# Design review: a minibinder against ATP synthase subunit delta

The binder covered a largely hydrophobic surface of ATP synthase subunit delta from Chloroflexota, where strands and glycine-containing loops lay between helices bearing both nonpolar and charged side chains.

Target sequence, possibly a single domain: MVKAQELSRKYATAVFSQALEKWFAALNSVQEKLATNPALFQELGDTSRSFEERKQALDAVLPDTSDQYVKNFFYLMLKEGNLDILPDVIAQLNWMAKGGPQVQVARVTTAIELSDSEKEQFRQKLRQKYGEGLEFQFNIDASIVGGVVVQVGDKIIDGSVATRLESMSNLLGVTS

Starting binder: SAEEEAEALLREHEEAIEAAIARAEARIRRLRAAGQGTPEGIERVRRDLRQEIHELLVQYMLKKIDREADNQ

Computed backbone of the complex, before any changes:
């Protein structure tokens, strides 16, 4: 249970990384060639040349394995005169591939439904500890013996009573 | 020390829970001795106990969260 949220994040990151692999290869290759060839970069930005002339020059540095979507992206940047921001585009993609803004979710599980006042106490306490951007899920699981279990990311704070209190479970009327 | 405080906090709440259980058991015995140990009466005692333990454990967890200071 604790690891399910961490595992889902790892699988999601792997999917994004795989889907972007071809794009990163092309973007980095073109960036490297432009960074080491100022004359080419100046030629691509020279609006006294036709778009077709600049496109042909760009084609020479595109990876041979680039599909048409990758080529069209570079042609758009060329047409708009924005090849100078390519390093910033790559930085943004790397940041997005790492998950972008991290929205942490606090999962608060109790055997009995929390009152609105109790929920607000947990929200205030957990935001103070883990950040104001924290989102919340409040769950009821009658099968826990008693107590409160809080999960924030991969961290668990277990406030349940020790599991050796089977007589307490019977008295409380909890059945498995 | 922080470890001693954490152990004391847990022990305090376990003791409070055990005391609440003992009070509920005593109340059930009194109901039965007075001929009033109906299923409805016993269930009311159990419901009150569940609520009391719930409130204790909520307060324990709120204090325990404060104790998790070193993750910053």
């Amino acid at each position: 249970m604790v690891k399910a949220q961490e595992l889902s994040r790892k699988y999601a990151t792997a999917v994004f990384s795989q889907a972007l692999e071809k794009w990163f290869a092309a973007l980095n290759s073109v960036q490297e060639k432009l960074a080491t060839n100022p004359a080419l970069f100046q030629e691509l930005g020279d609006t006294s040349r036709s778009f077709e002339e600049r496109k042909q020059a760009l084609d020479a540095v595109l990876p041979d394995t680039s599909d048409q979507y990758v080529k069209n992206f570079f042609y758009l940047m060329l047409k708009e005169g924005n090849l100078d921001i390519l390093p910033d585009v790559i930085a943004q993609l790397n940041w997005m591939a790492k998950g972008g803004p991290q929205v942490q979710v606090a999962r608060v599980t109790t055997a009995i439904e929390l009152s609105d006042s109790e929920k607000e106490q947990f929200r205030q306490k957990l935001r103070q500890k883990y950040g104001e951007g924290l989102e919340f899920q409040f769950n009821i699981d009658a099968s826990i013996v008693g107590g409160v279990v809080v999960q924030v990311g991969d961290k668990i704070i277990d406030g349940s009573v020790a599991t050796r209190l089977e007589s307490m479970s019977n008295l409380l009327g909890v059945t498995s | 020390s922080a470890e001693e405080e954490a152990e004391a906090l847990l022990r305090e709440h376990e003791e409070a829970i055990e005391a609440a259980i003992a009070r509920a058991e005593a109340r059930i015995r009194r109901l039965r001795a007075a001929g009033q140990g109906t299923p409805e009466g016993i269930e009311r005692v159990r419901r009150d106990l569940r609520q009391e333990i719930h409130e204790l454990l909520v307060q324990y967890m709120l204090k325990k969260i404060d104790r998790e200071a070193d993750n910053q």

All structures and binding outcomes were computational predictions, and none was measured.

The 72-residue binder laid its second helix along the target's Phe122, Ile157 and glycine loops, while its first helix met the target's Met168 and Leu171. Below, residues numbered above 100 belong to the target and all others to the binder. Each variant was made from, and compared with, the incumbent, the best design so far.

1. Glutamate 55 to arginine, valine 58 to lysine and aspartate 66 to tyrosine came out far behind in the prediction. Val58 had rested against Glu118 and Phe122, and Asp66 had formed a salt bridge with Lys125. No reliable pose emerged, but placing a charge beside Phe122 and removing that bridge were plausible costs.

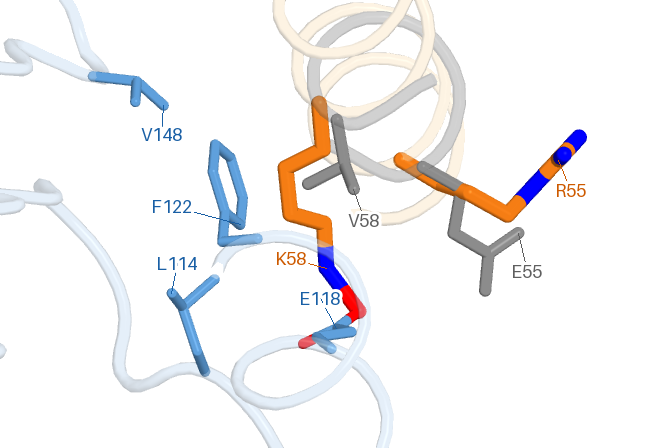
Valine 58 to lysine and glutamate 55 to arginine, with old side chains gray, new ones orange, and target residues, including Glu118 and Phe122, blue. These views use one predicted model apiece and draw its polar contacts as dashes; the text goes by what most predictions agree on, which may be fewer bonds.

2. With isoleucine 21 to leucine, isoleucine 53 to glycine and valine 58 to leucine, the binder underperformed in silico. Its placement was uncertain. Ile53 had contacted Leu172, and glycine both removes that side chain and tends to destabilize helices, making it a suspect, although the leucines could have contributed.

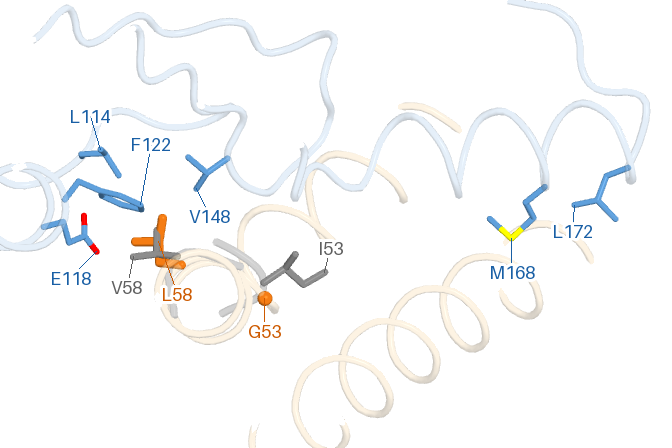
Valine 58 to leucine and isoleucine 53 to glycine, with target Phe122, Met168 and Leu172.

3. Glutamate 68 to glutamine and alanine 69 to isoleucine left the prediction about level. Gln68 gave up a salt bridge with Lys155, packing against Ile157 and a backbone hydrogen bond to Lys129, while Ile69 found no lasting partner. The contacts did not explain why these losses were tolerated, and the incumbent stayed.

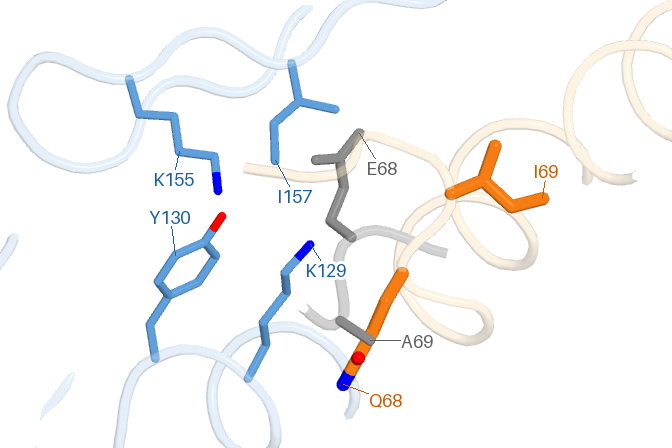
Glutamate 68 to glutamine and alanine 69 to isoleucine, with target Lys129, Lys155 and Ile157.

4. After glutamate 18 to aspartate and arginine 67 to leucine, the modelled interface improved, and both mutations were carried forward. Neither original residue had engaged the target consistently. The shorter Asp18 formed a salt bridge with Arg164, whereas Leu67 only grazed Lys129. The new charge pair offered a possible explanation, though neither mutation was tested alone.

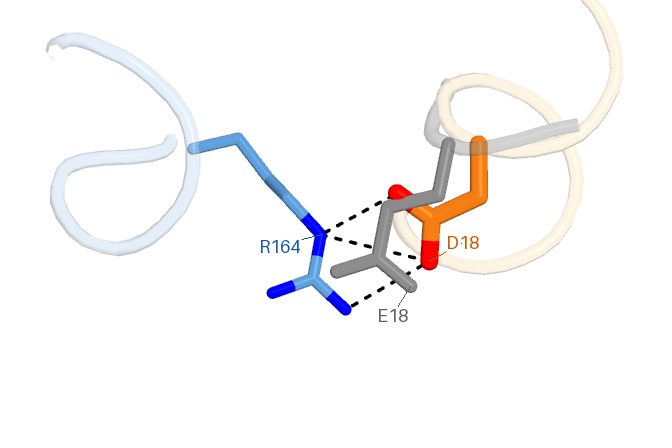
Glutamate 18 to aspartate, with target Arg164.

5. Histidine 54 to phenylalanine and glutamate 68 to tryptophan scored far below the incumbent. His54 had touched Ile112 and hydrogen-bonded to Glu118, and Glu68 had lain against Ile157. The variant could not be placed reliably. Phenylalanine cannot supply that hydrogen bond, and tryptophan may have been too bulky for the binder's terminal loop.

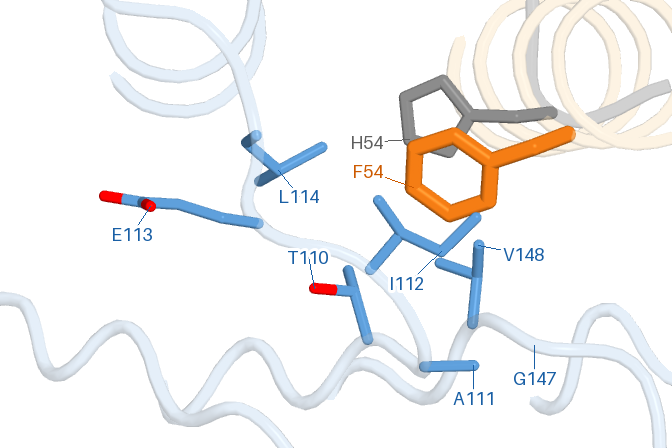
Histidine 54 to phenylalanine, with target Ile112, Glu113 and Leu114.

6. Histidine 54 to arginine and leucine 62 to isoleucine made the modelled interface deteriorate sharply. Yet Arg54 kept Ile112 and formed a salt bridge with Glu118, and Ile62 retained Gln121, Phe122 and Lys125. Although Leu57 lost Val161, the contacts hardly explained so large a decline.

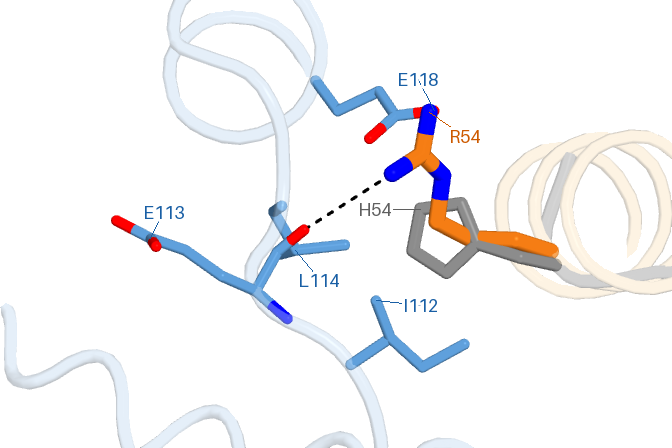
Histidine 54 to arginine, with target Ile112 and Glu118.

7. The variant combining glutamate 14 to leucine, arginine 50 to leucine and leucine 62 to phenylalanine came out behind in the prediction. Leu14 gained contact with Val161 and Leu50 settled against Leu172, but Phe62 lost the contact leucine had made with Lys125. The ring may have fitted that target helix less well, or the removed charges may have mattered.

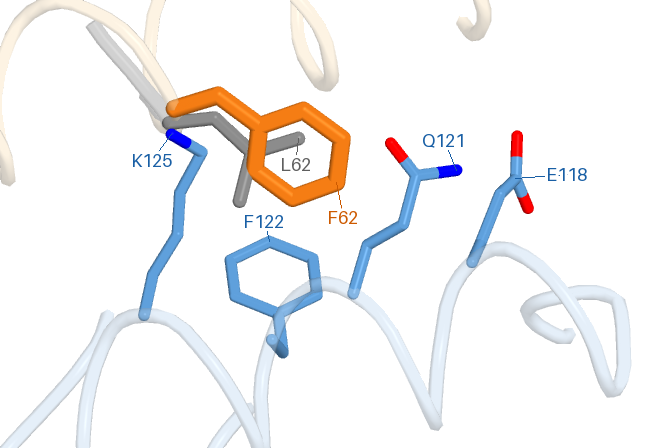
Leucine 62 to phenylalanine, with target Gln121, Phe122 and Lys125.

8. Glutamate 12 to arginine, isoleucine 21 to leucine and glutamate 68 to glutamine outperformed the incumbent in silico, and all were kept. Where Ile21 had only brushed Met168 and Leu171, Leu21 nestled against both and Ser167, perhaps because leucine branches farther from the backbone. Arg12 made no lasting contact, Gln68 preserved the Lys129 and Ile157 contacts, and Asp70 gained a salt bridge with Lys129. No single mutation could be credited.

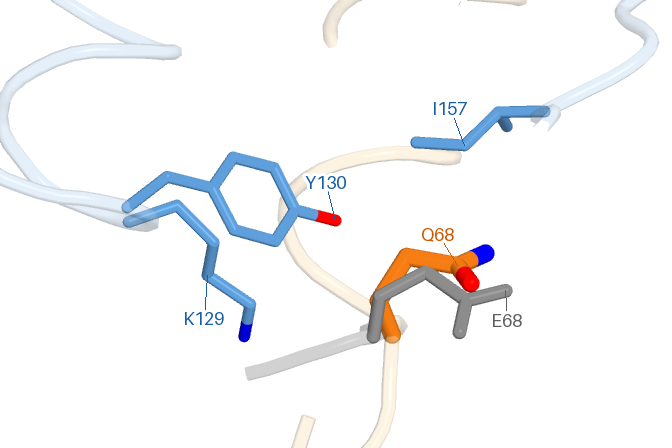
Glutamate 68 to glutamine, with target Lys129, Tyr130 and Ile157.

9. Arginine 50 to threonine and glutamine 68 to aspartate scored below the incumbent. Thr50 scarcely reached Leu172, against which arginine had rested. Asp68 gained a salt bridge with Lys155 but left Ile157, and Ile65 and Asp70 both lost Lys129. The shorter side chains apparently sacrificed more than the new bridge returned.

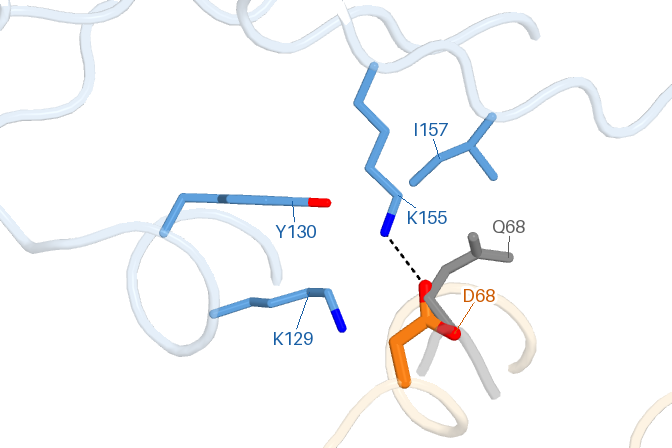
Glutamine 68 to aspartate, with target Lys129, Lys155 and Ile157.

10. With isoleucine 53 to leucine and leucine 57 to phenylalanine, the variant came out ahead in the prediction and became the incumbent. Position 53 stayed against Met168. Leu57 had contacted only Gly147, whereas Phe57 also covered Gly146, Gly159, Ser160, Val161 and Met168. Glycines leave backbone exposed, which probably suited a flat ring, although its contribution was not isolated. Glu14 also gained a salt bridge with Arg164.

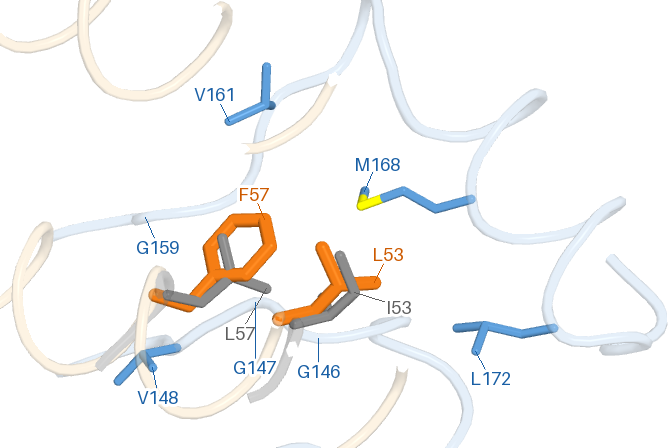
Leucine 57 to phenylalanine and isoleucine 53 to leucine, with target Gly146, Gly147, Val161 and Met168.

11. Arginine 46 to isoleucine and phenylalanine 57 to arginine underperformed severely in silico. No dependable pose remained. Arg46 had hydrogen-bonded to the backbone of Leu171, which an isoleucine side chain cannot do, and Arg57 presumably brought an unpaired charge to the uncharged patch that the ring had covered.

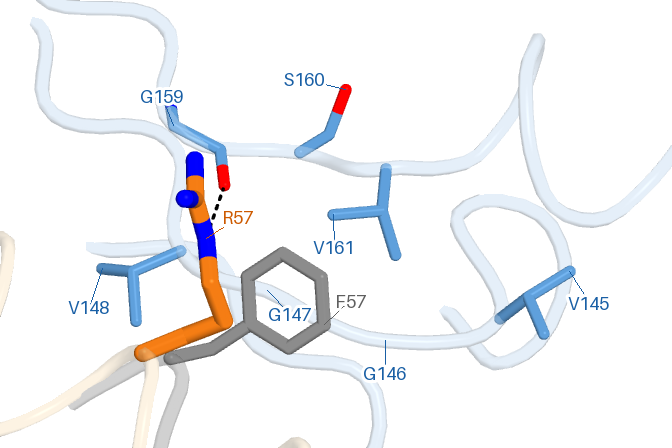
Phenylalanine 57 to arginine, with target Gly146, Gly147, Gly159 and Val161.

12. Following glutamine 59 to aspartate and alanine 69 to isoleucine, the modelled interface deteriorated. Asp59 lost a faint contact with Gln121, while Ile69 leaned on Lys129, which alanine had merely skimmed. These small peripheral changes gave no clear reason for the decline.

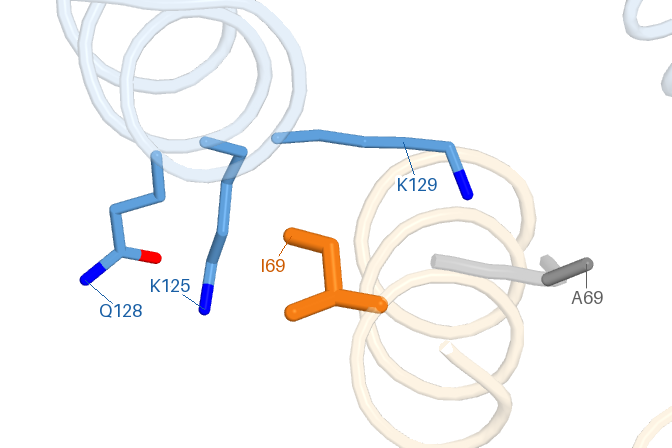
Alanine 69 to isoleucine, with the old binder overlaid on the new pose beside target Lys125, Gln128 and Lys129.

13. Isoleucine 28 to lysine and glutamine 59 to aspartate scored about even with the incumbent and were not kept. Lys28 met Leu171 more fully, presumably through its hydrocarbon stem, and Asp59 again had no partner. Nearby contacts reshuffled: Leu53 gained Leu172, Arg50 moved from Leu172 to Ile112, and Arg46 lost its hydrogen bond to Leu171.

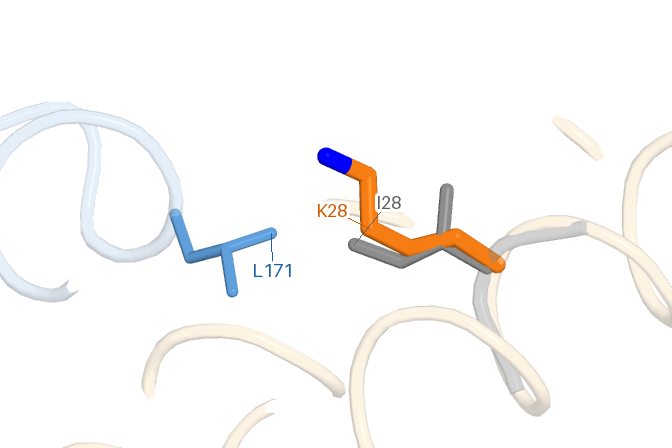
Isoleucine 28 to lysine, with target Leu171.

14. Isoleucine 17 to leucine, alanine 26 to glycine and arginine 46 to glutamine made little difference in silico, so the incumbent stood. Gln46 reproduced arginine's hydrogen bond to the Leu171 backbone and its contact with Leu172, suggesting that the charge was dispensable. Leu17 kept Val161 but lost Arg164 and Met168, and Gly26 lay outside the interface.

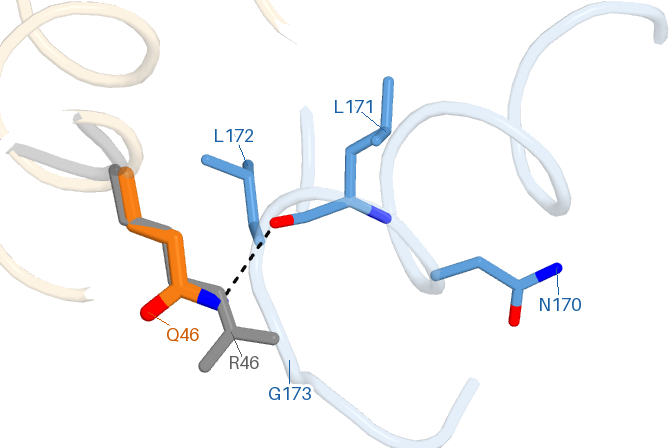
Arginine 46 to glutamine, with target Leu171 and Leu172.

15. Together, leucine 53 to threonine, histidine 54 to glutamine and phenylalanine 57 to glutamine fell far behind in the prediction. The pose shifted and Thr53 lost Met168. Gln54 exchanged the Glu118 hydrogen bond for one to the Glu113 backbone, while Gln57 bonded to the Gly147 backbone but covered much less of the loops. The new hydrogen bonds seemed a poor substitute for nonpolar packing.

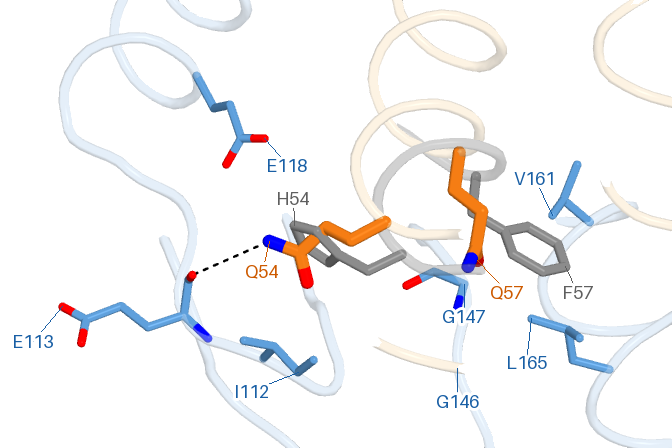
Phenylalanine 57 to glutamine and histidine 54 to glutamine, with target Glu113, Glu118, Gly147 and Val161.

16. Glutamate 25 to lysine and arginine 44 to glutamate left the modelled interface about as good as before, and neither was adopted. Lys25 lay against Leu171 as glutamate had, suggesting that the side chain's stem mattered more than its charge. Position 44 remained clear of the target.

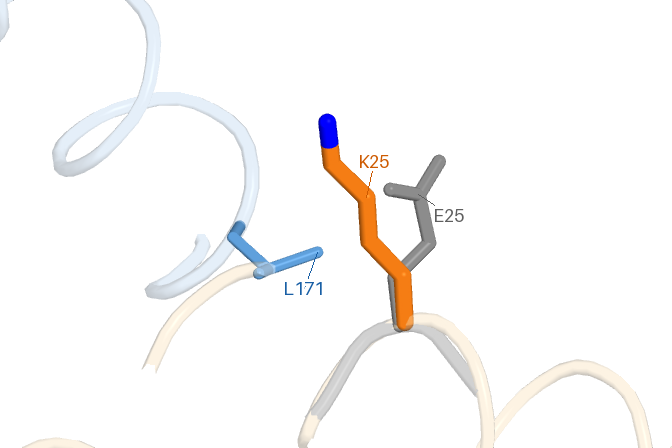
Glutamate 25 to lysine, with target Leu171.

17. Isoleucine 17 to leucine and alanine 69 to isoleucine underperformed in silico. Leu17 again lost Arg164 and Met168, and Phe57 lost Val161, while Ile69 reached Gln128 and Lys129. Each mutation had also appeared in a neutral variant, so blame was uncertain, though variant 12 likewise declined when Ile69 engaged Lys129.

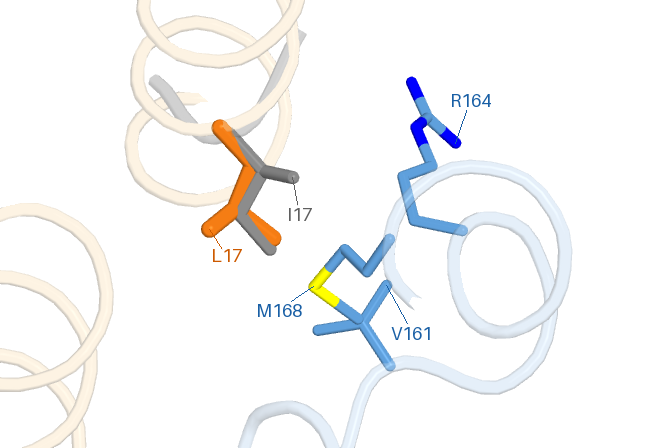
Isoleucine 17 to leucine, with target Val161, Arg164 and Met168.

Variant 10, which also carried the mutations of variants 4 and 8, was the best design overall. It came out far ahead of the starting binder in the prediction, with a confidently modelled interface.

Final binder: SAEEEAEALLRRHEEAIDAALARAEARIRRLRAAGQGTPEGIERVRRDLRQELHELFVQYMLKKIDLQADNQ

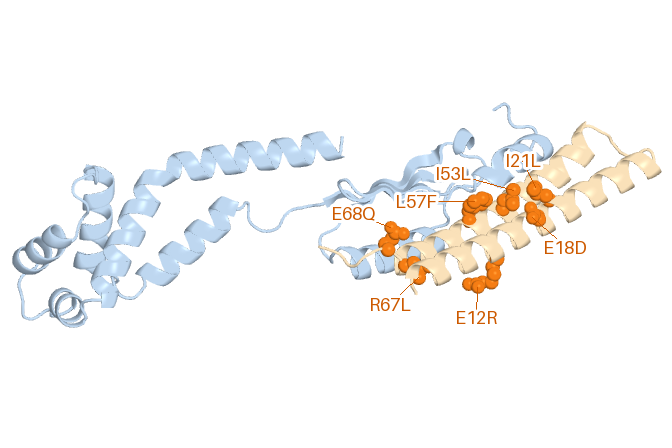
The final complex, with the target pale blue, the binder pale orange and side chains that differ from the start as orange spheres.

The predictions favored a nonpolar core on the binder's second helix: a flat aromatic Phe57 over the target's glycine loops, Leu53 against Met168, and Val58, Met61, Leu62 and Ile65 around Phe122. Met61 and Ile65 were never varied, so their role was inferred from contacts alone. Beside this core, His54 combined packing with a hydrogen bond to Glu118, and every variant replacing it fell far behind, though always with other mutations present.

Around the core, the favored design placed aliphatic Ile17 and Leu21 against Met168, and Gln68 against Ile157. Acidic residues faced the target's basic ones: Glu14 and Asp18 at Arg164, Asp66 at Lys125, and Asp70 at Lys129. Positions 25, 28, 44 and 46 tolerated changes of charge. Judging from combined mutations, the predictions disfavored charged or polar residues at 57, lysine or leucine at 58, small residues at 53, isoleucine or phenylalanine at 62, and new polar contacts gained at the expense of packing.